Target, a DUF3606 domain-containing protein from Sphingobacteriaceae (possibly a single domain of it): MNNAMLLTKKDQELISMSAEEEVNFWANKWGVTKETVKSAVKFSGSNSVSQVYTYLVKSKKVHLS

Starting antibody Fv: VH: QVQLVQSGAEVKKPGSSVKVSCKASGGTLSKYAVSWVRQAPGQGLEWMGWIIPAIDLSNYAQKFQGRVIITADESSNTAYMELNSLKSEDTAVYYCAKDNEDFDAEYGDDDYDPDLIWGQGTMVTVSS VL: DIVLTQTPLSLPVSLGDQASISCRSSQSVDDSDVFIEFHWYLQKPGQSPKLLIYKTSNRQSGVPDRFSGSGSGTDFTLKISRVEAEDLGVYFCSQQFGVSRFTFGAGTKLELK

Structure prediction before any mutation:
């Protein structure tokens, strides 16, 4: 599996809000707090990794480099 | 306090489109979710979708995906809902509703206030 | 998708009666993978809906203590201990996902016998 396929699979992934380690993983990966990830799930209305990430970028909690 | 004033009633033919406006006064829509909810005569409430104007982020109920476009104009402090390919079952009162919590704030499970500010409603009648 | 089943659809009462309205959700409030919250609204003729009870059991500011909400999982109840004339109208249950995504029940009309 190449890096492009791994990124595609992650974009379809869900964040389990009951799994503290999953919330921590994405918070660390995105450079935000757990509370920011939880807020993004609430405000986007989705626990989809791609939709949460889109919200975080659009709300300027995460910056594209 | 914030007040939402919607555009006037409309009569439409099947297959046409309608665009309803929702103008805020006494406060901004910019950083808040603005939802659209409709109510057919004698029926319940049906959520259609929302927008957060400041970040131009919108989401639509699956039933309306492909037919509804929700937009906002920050300079006029106005949100819009456009519904295309109208059918007789689209006859309803259409409401805009503003969330009271700023998207920019960080919220825990217990901090969010779910109260909404509602517009007065716009009757859209679809008849041949 | 989520379906909220409200019973009864019509509830004739005399003033002073106790009234009870039930709402059943096709999806549990206790689902840990999304934030799901449950609310009750009252709509009077010619008016927009007004929030009465939020997050299952919390009364909104200005709502009399004769209104109470309870429930968990898929089953929720609104009770009015002594119905007054100002309580007449249509009651909607609602399930909210996150901030802005709502599902509503069909409504219960509370009306005089």

The site spans a target helix running through Lys38, Lys42 and Phe43, another carrying Tyr55, Lys58 and Ser59, and loops around Met17 and Asn47. At the start, the heavy chain covers the Tyr55 helix and reaches Phe43, while the light chain meets Lys42, its neighbours and the loops. Numbering is sequential along each chain and follows no antibody scheme.

Every structure and outcome here is a computational prediction, with no experiment behind it. Each mutant is compared with the parent sequence, meaning the best design up to that point.

Tyrosine in place of heavy-chain Phe103 is predicted to leave binding about the same. Either ring in this CDR-H3 position rests against target Phe43 and Ser59, with a backbone hydrogen bond to target Tyr55. The added hydroxyl finds no partner on the target, and the mutation is not kept.

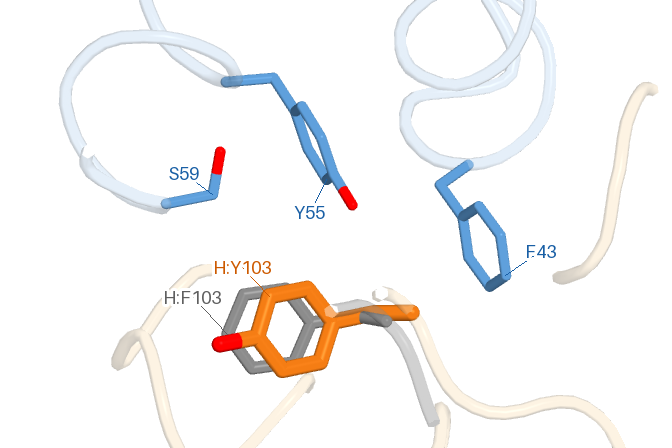
Tyrosine in place of heavy-chain Phe103 beside target Phe43, Tyr55 and Ser59, with the old side chain gray, the new one orange and the target's residues blue. Throughout, dashed lines are the polar contacts of just the one model drawn; the description keeps to bonds found in a majority of the models.

With leucine in place of light-chain Asp33, in CDR-L1, predicted binding hardly moves. The aspartate's hydrogen bonds to target Ser16 and Asn47 give way to simple contact with Asn47, and light-chain Ser32 lets go of target Ser18. New contacts elsewhere, including light-chain Val34 against target Met17, may offset these losses. The parent sequence stays.

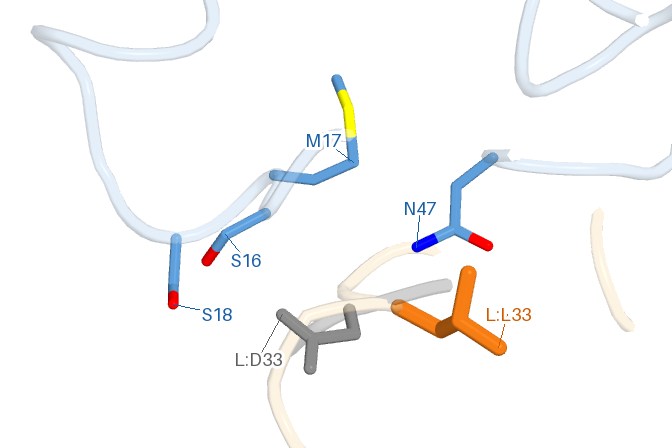
Leucine in place of light-chain Asp33, with target Ser16, Met17, Ser18 and Asn47.

Tryptophan in place of light-chain Gly98 is predicted to impair binding. The glycine, in CDR-L3, only grazes target Lys42, and the mutant cannot be placed reliably on the target, so its contacts are unknown. A large indole may not fit here, or the loop may need glycine's backbone freedom.

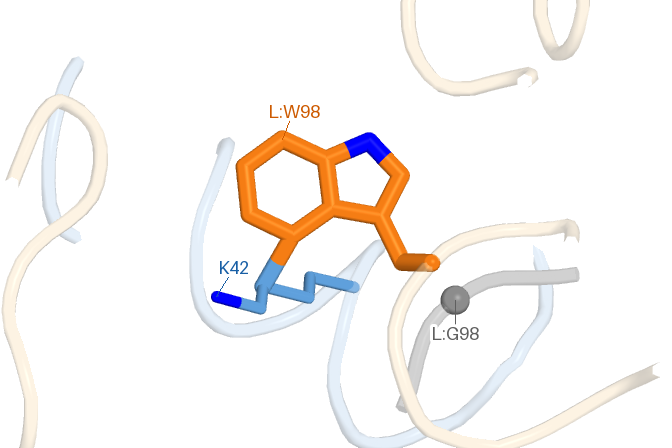
Tryptophan in place of light-chain Gly98, with target Lys42.

Phenylalanine in place of heavy-chain Tyr107 makes no appreciable difference to predicted binding. In CDR-H3, the tyrosine skims target Glu35 and Ser39, whereas phenylalanine settles against both and against target Lys38. Meanwhile CDR-L1 loses hydrogen bonds to target Ser18 and Asn47, perhaps cancelling the gain. Tyrosine is retained.

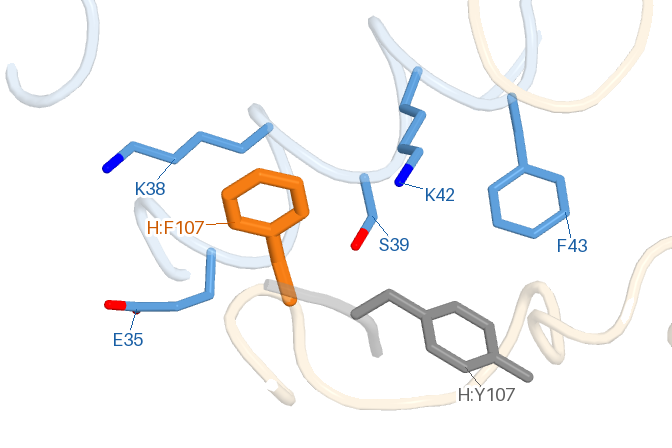
Phenylalanine in place of heavy-chain Tyr107, with target Glu35, Lys38, Ser39, Lys42 and Phe43.

Glutamine in place of heavy-chain Ile55 is predicted to impair binding. This CDR-H2 isoleucine lies against target Tyr55, Lys58 and Ser59, where an aromatic ring and a lysine's hydrocarbon stem offer nonpolar surface. The mutant has no dependable modelled arrangement, but a polar amide plausibly suits that surface less well.

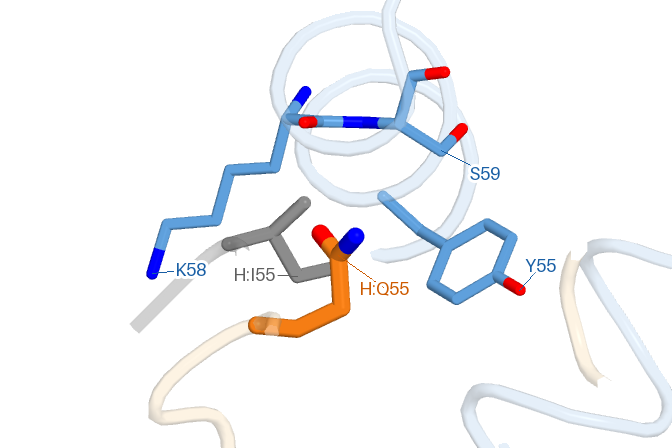
Glutamine in place of heavy-chain Ile55, with target Tyr55, Lys58 and Ser59.

For phenylalanine in place of light-chain Val99, the prediction is essentially unchanged binding. Both residues touch target Lys42 and Phe43 from CDR-L3 and make the same backbone-to-backbone hydrogen bond with Lys42, which may explain the tolerance for size. Nearby, light-chain Phe97 gains contact with target Gly45 and Ser46, without evident benefit. Valine stays.

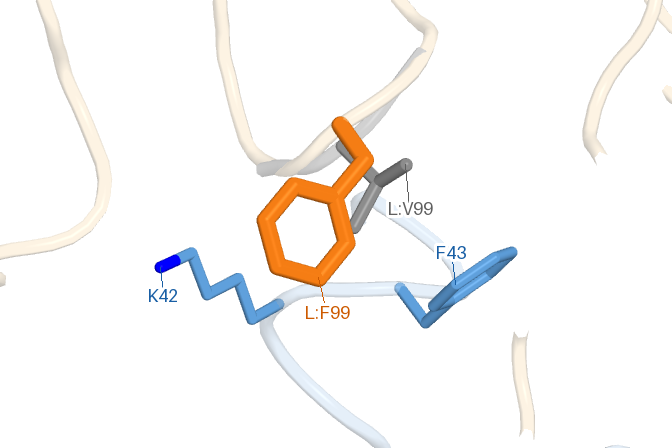
Phenylalanine in place of light-chain Val99, with target Lys42 and Phe43.

Tyrosine in place of light-chain Phe97 is predicted to be roughly neutral for binding. This CDR-L3 ring goes from brushing target Gly45 to lying against it, but its hydroxyl makes no hydrogen bond to the target, and light-chain Ser32 loses some contact with target Ser18. The mutation is not adopted.

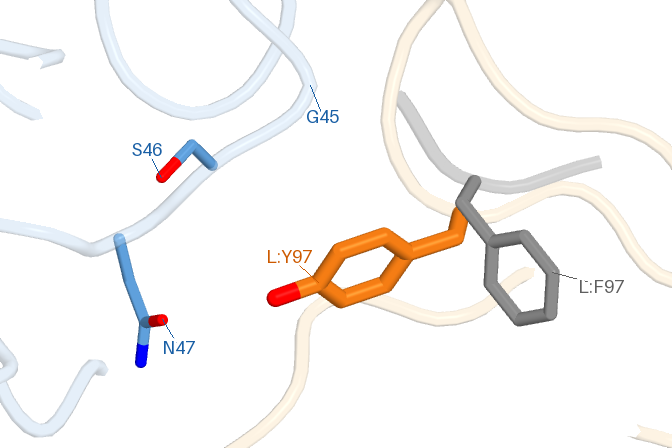
Tyrosine in place of light-chain Phe97, with target Gly45, Ser46 and Asn47.

Isoleucine in place of heavy-chain Phe103 is predicted to improve binding greatly. The residue still meets target Phe43 but leaves Ser59, and its backbone hydrogen bond switches from target Tyr55 to Lys61. Light-chain Phe97 closes on target Gly45, while light-chain Asp33 loses its hydrogen bonds to target Ser16 and Asn47. These exchanges do not obviously account for so large a gain; a branched aliphatic side chain may seat the loop against Phe43 better than either aromatic ring. This mutant becomes the parent sequence.

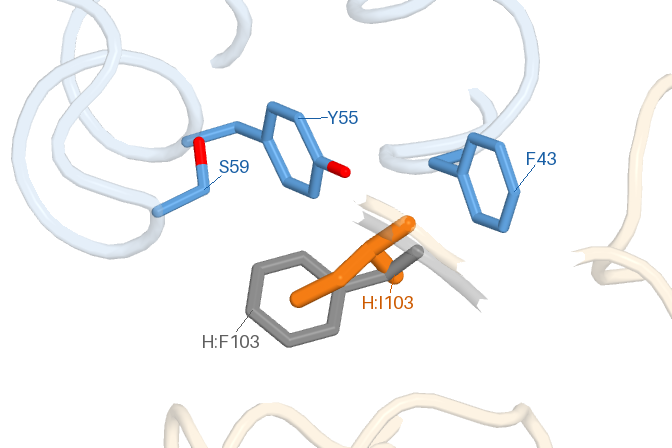
Isoleucine in place of heavy-chain Phe103, with target Phe43, Tyr55 and Ser59.

Methionine in place of heavy-chain Ile52, in CDR-H2, is predicted to impair binding. It makes fuller contact with target Phe43 than the isoleucine's glancing touch, and light-chain Asp33 regains its hydrogen bond to target Ser16. The contacts therefore do not explain the decline, though ordering a more flexible side chain could carry a cost.

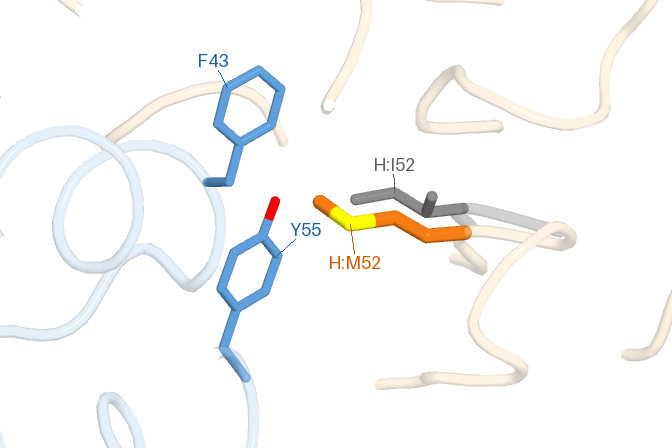
Methionine in place of heavy-chain Ile52, with target Phe43 and Tyr55.

Putting tyrosine in place of light-chain Phe35 is also predicted to impair binding. The CDR-L1 phenylalanine sits against target Lys38, Val41 and Lys42; tyrosine keeps Val41 and touches target Met17 but loses both lysines. Heavy-chain Tyr107 also leaves target Glu35, and new hydrogen bonds elsewhere, to target Ser39 and Gly45, do not compensate. The hydroxyl may push the ring off a useful nonpolar seat.

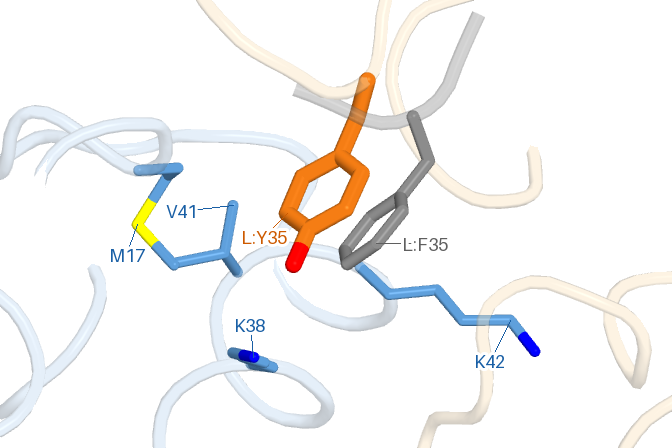
Tyrosine in place of light-chain Phe35, with target Met17, Lys38, Val41 and Lys42.

Alanine in place of heavy-chain Tyr107 gives a mutant predicted to bind less well. In the current parent sequence, the tyrosine covers target Glu35, Lys38 and Ser39, and alanine falls short of Lys38. Since phenylalanine was tolerated earlier, the ring's reach probably matters more than its hydroxyl.

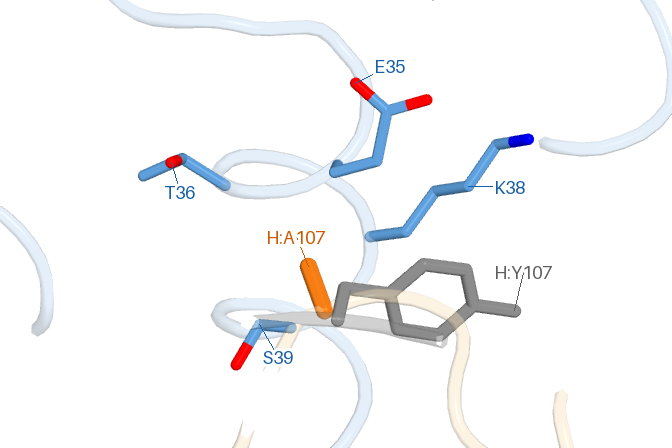
Alanine in place of heavy-chain Tyr107, with target Glu35, Thr36, Lys38 and Ser39.

Proline in place of heavy-chain Ile103 is predicted to impair binding. Contact with target Phe43 survives, but the backbone hydrogen bond to target Lys61 disappears. Proline restricts the backbone and has no amide hydrogen, so it may alter the loop's shape. Being nonpolar and smaller than phenylalanine is apparently not enough here.

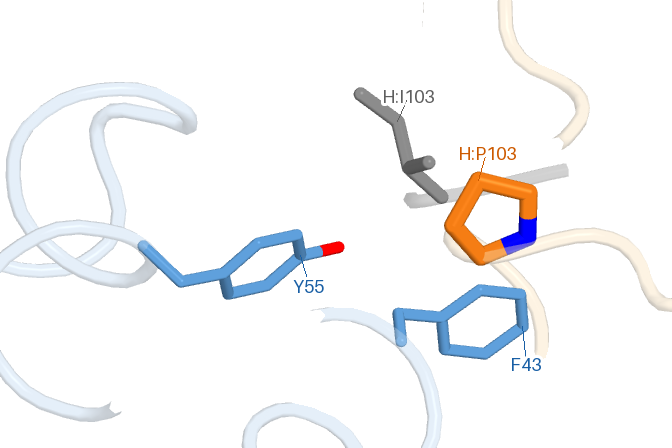
Proline in place of heavy-chain Ile103, with target Phe43 and Tyr55.

With phenylalanine in place of heavy-chain Tyr112, in CDR-H3, predicted binding is impaired. The tyrosine hydrogen-bonds to target Lys42, whereas phenylalanine only leans on Ser39, Lys42 and Phe43. The salt bridge from heavy-chain Glu101 to that lysine also breaks, and new hydrogen bonds from heavy-chain Glu106 to target Thr36 do not make up for it. The hydroxyl may help organize polar partners around the lysine's charge.

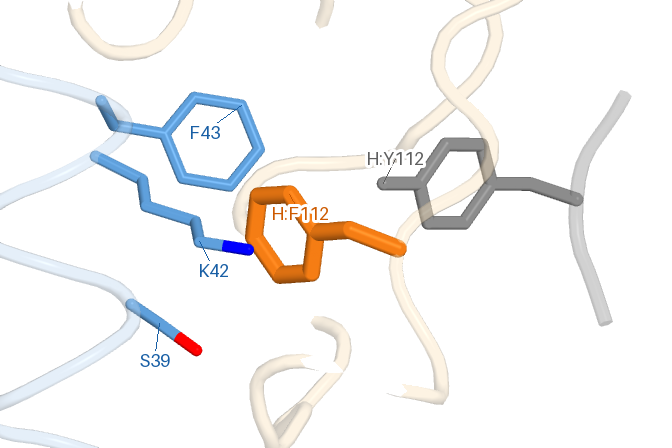
Phenylalanine in place of heavy-chain Tyr112, with target Ser39, Lys42 and Phe43 and the old binder superimposed on the new pose.

Valine in place of heavy-chain Ala33 is predicted to improve binding. The CDR-H1 alanine has no consistent contact with the target, and valine just reaches target Phe43. Elsewhere, heavy-chain Ile52 comes against target Tyr55, and light-chain Ser100 forms hydrogen bonds to the backbone of target Phe43 and Gly45. The modest added bulk may work indirectly, by settling neighbouring loops. Valine joins Ile103 in the parent sequence.

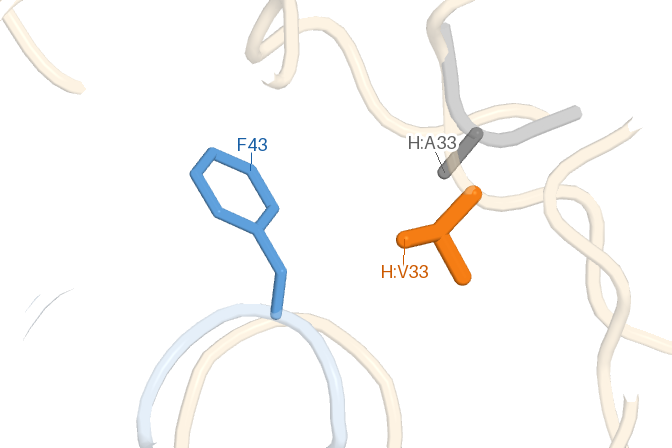
Valine in place of heavy-chain Ala33, with target Phe43.

Asparagine in place of heavy-chain Asp99, at the base of CDR-H3, is predicted to improve binding. The aspartate makes no lasting target contact; asparagine lightly touches target Phe43, and heavy-chain Tyr112 gains packing against target Lys42. A neutral amide of similar size is plausibly easier to shield from water near an aromatic ring than a charge is. The mutation is kept.

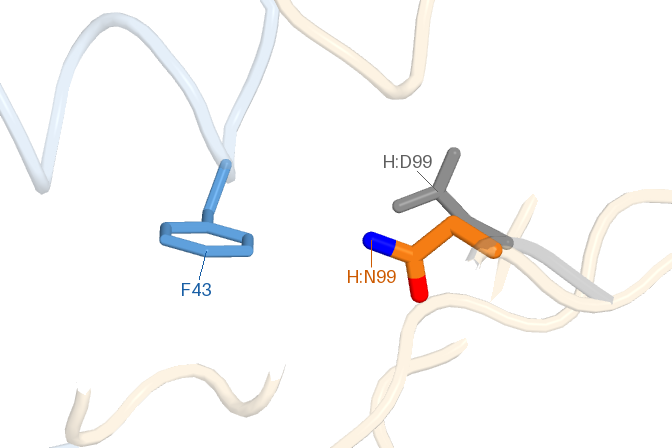
Asparagine in place of heavy-chain Asp99, with target Phe43.

The best design overall carries heavy-chain Val33, Asn99 and Ile103 with the original light chain. It has a confidently modelled interface and is predicted to bind far better than the start.

Final sequence: VH: QVQLVQSGAEVKKPGSSVKVSCKASGGTLSKYVVSWVRQAPGQGLEWMGWIIPAIDLSNYAQKFQGRVIITADESSNTAYMELNSLKSEDTAVYYCAKNNEDIDAEYGDDDYDPDLIWGQGTMVTVSS VL: DIVLTQTPLSLPVSLGDQASISCRSSQSVDDSDVFIEFHWYLQKPGQSPKLLIYKTSNRQSGVPDRFSGSGSGTDFTLKISRVEAEDLGVYFCSQQFGVSRFTFGAGTKLELK

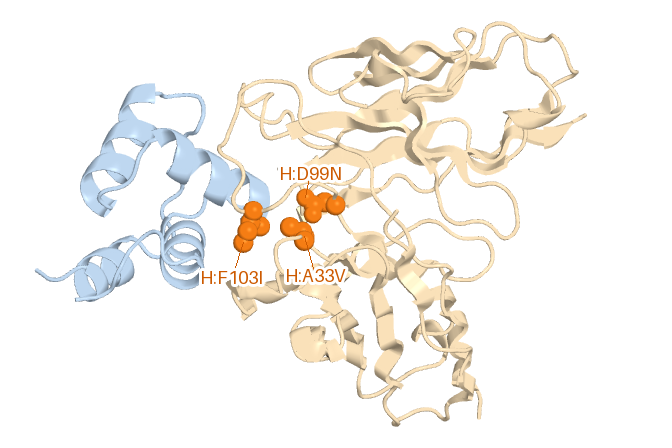
The whole final complex, with the target pale blue, the binder pale orange and the side chains that differ from the start as orange spheres.

The predictions favor a binder centred on target Lys42 and Phe43. Around Phe43 they prefer compact, uncharged side chains: branched hydrophobics at heavy-chain positions 103 and 33, and an amide at 99. Lys42 is best served by polar partners, heavy-chain Glu101 and Tyr112, with light-chain Phe35 alongside and a backbone hydrogen bond from light-chain position 99, where valine and phenylalanine both fit.

On either side, the favored design covers target Tyr55 and Lys58 with aliphatic residues, notably heavy-chain Ile55 and Leu57, and target Glu35, Lys38 and Ser39 with an aromatic ring at heavy-chain position 107. Light-chain Phe97, Ser100 and Arg101 meet the target's Gly45 loop, while hydrogen bonds to target Ser16 and Ser18 appear dispensable.

In the heavy chain, the predictions argue against glutamine at 55, methionine at 52, proline or an aromatic ring at 103, alanine at 107 and removing the hydroxyl at 112. In the light chain, they argue against tryptophan at 98 and adding a hydroxyl at 35. Extra contact alone is a poor guide, since several mutants gain it with no predicted benefit.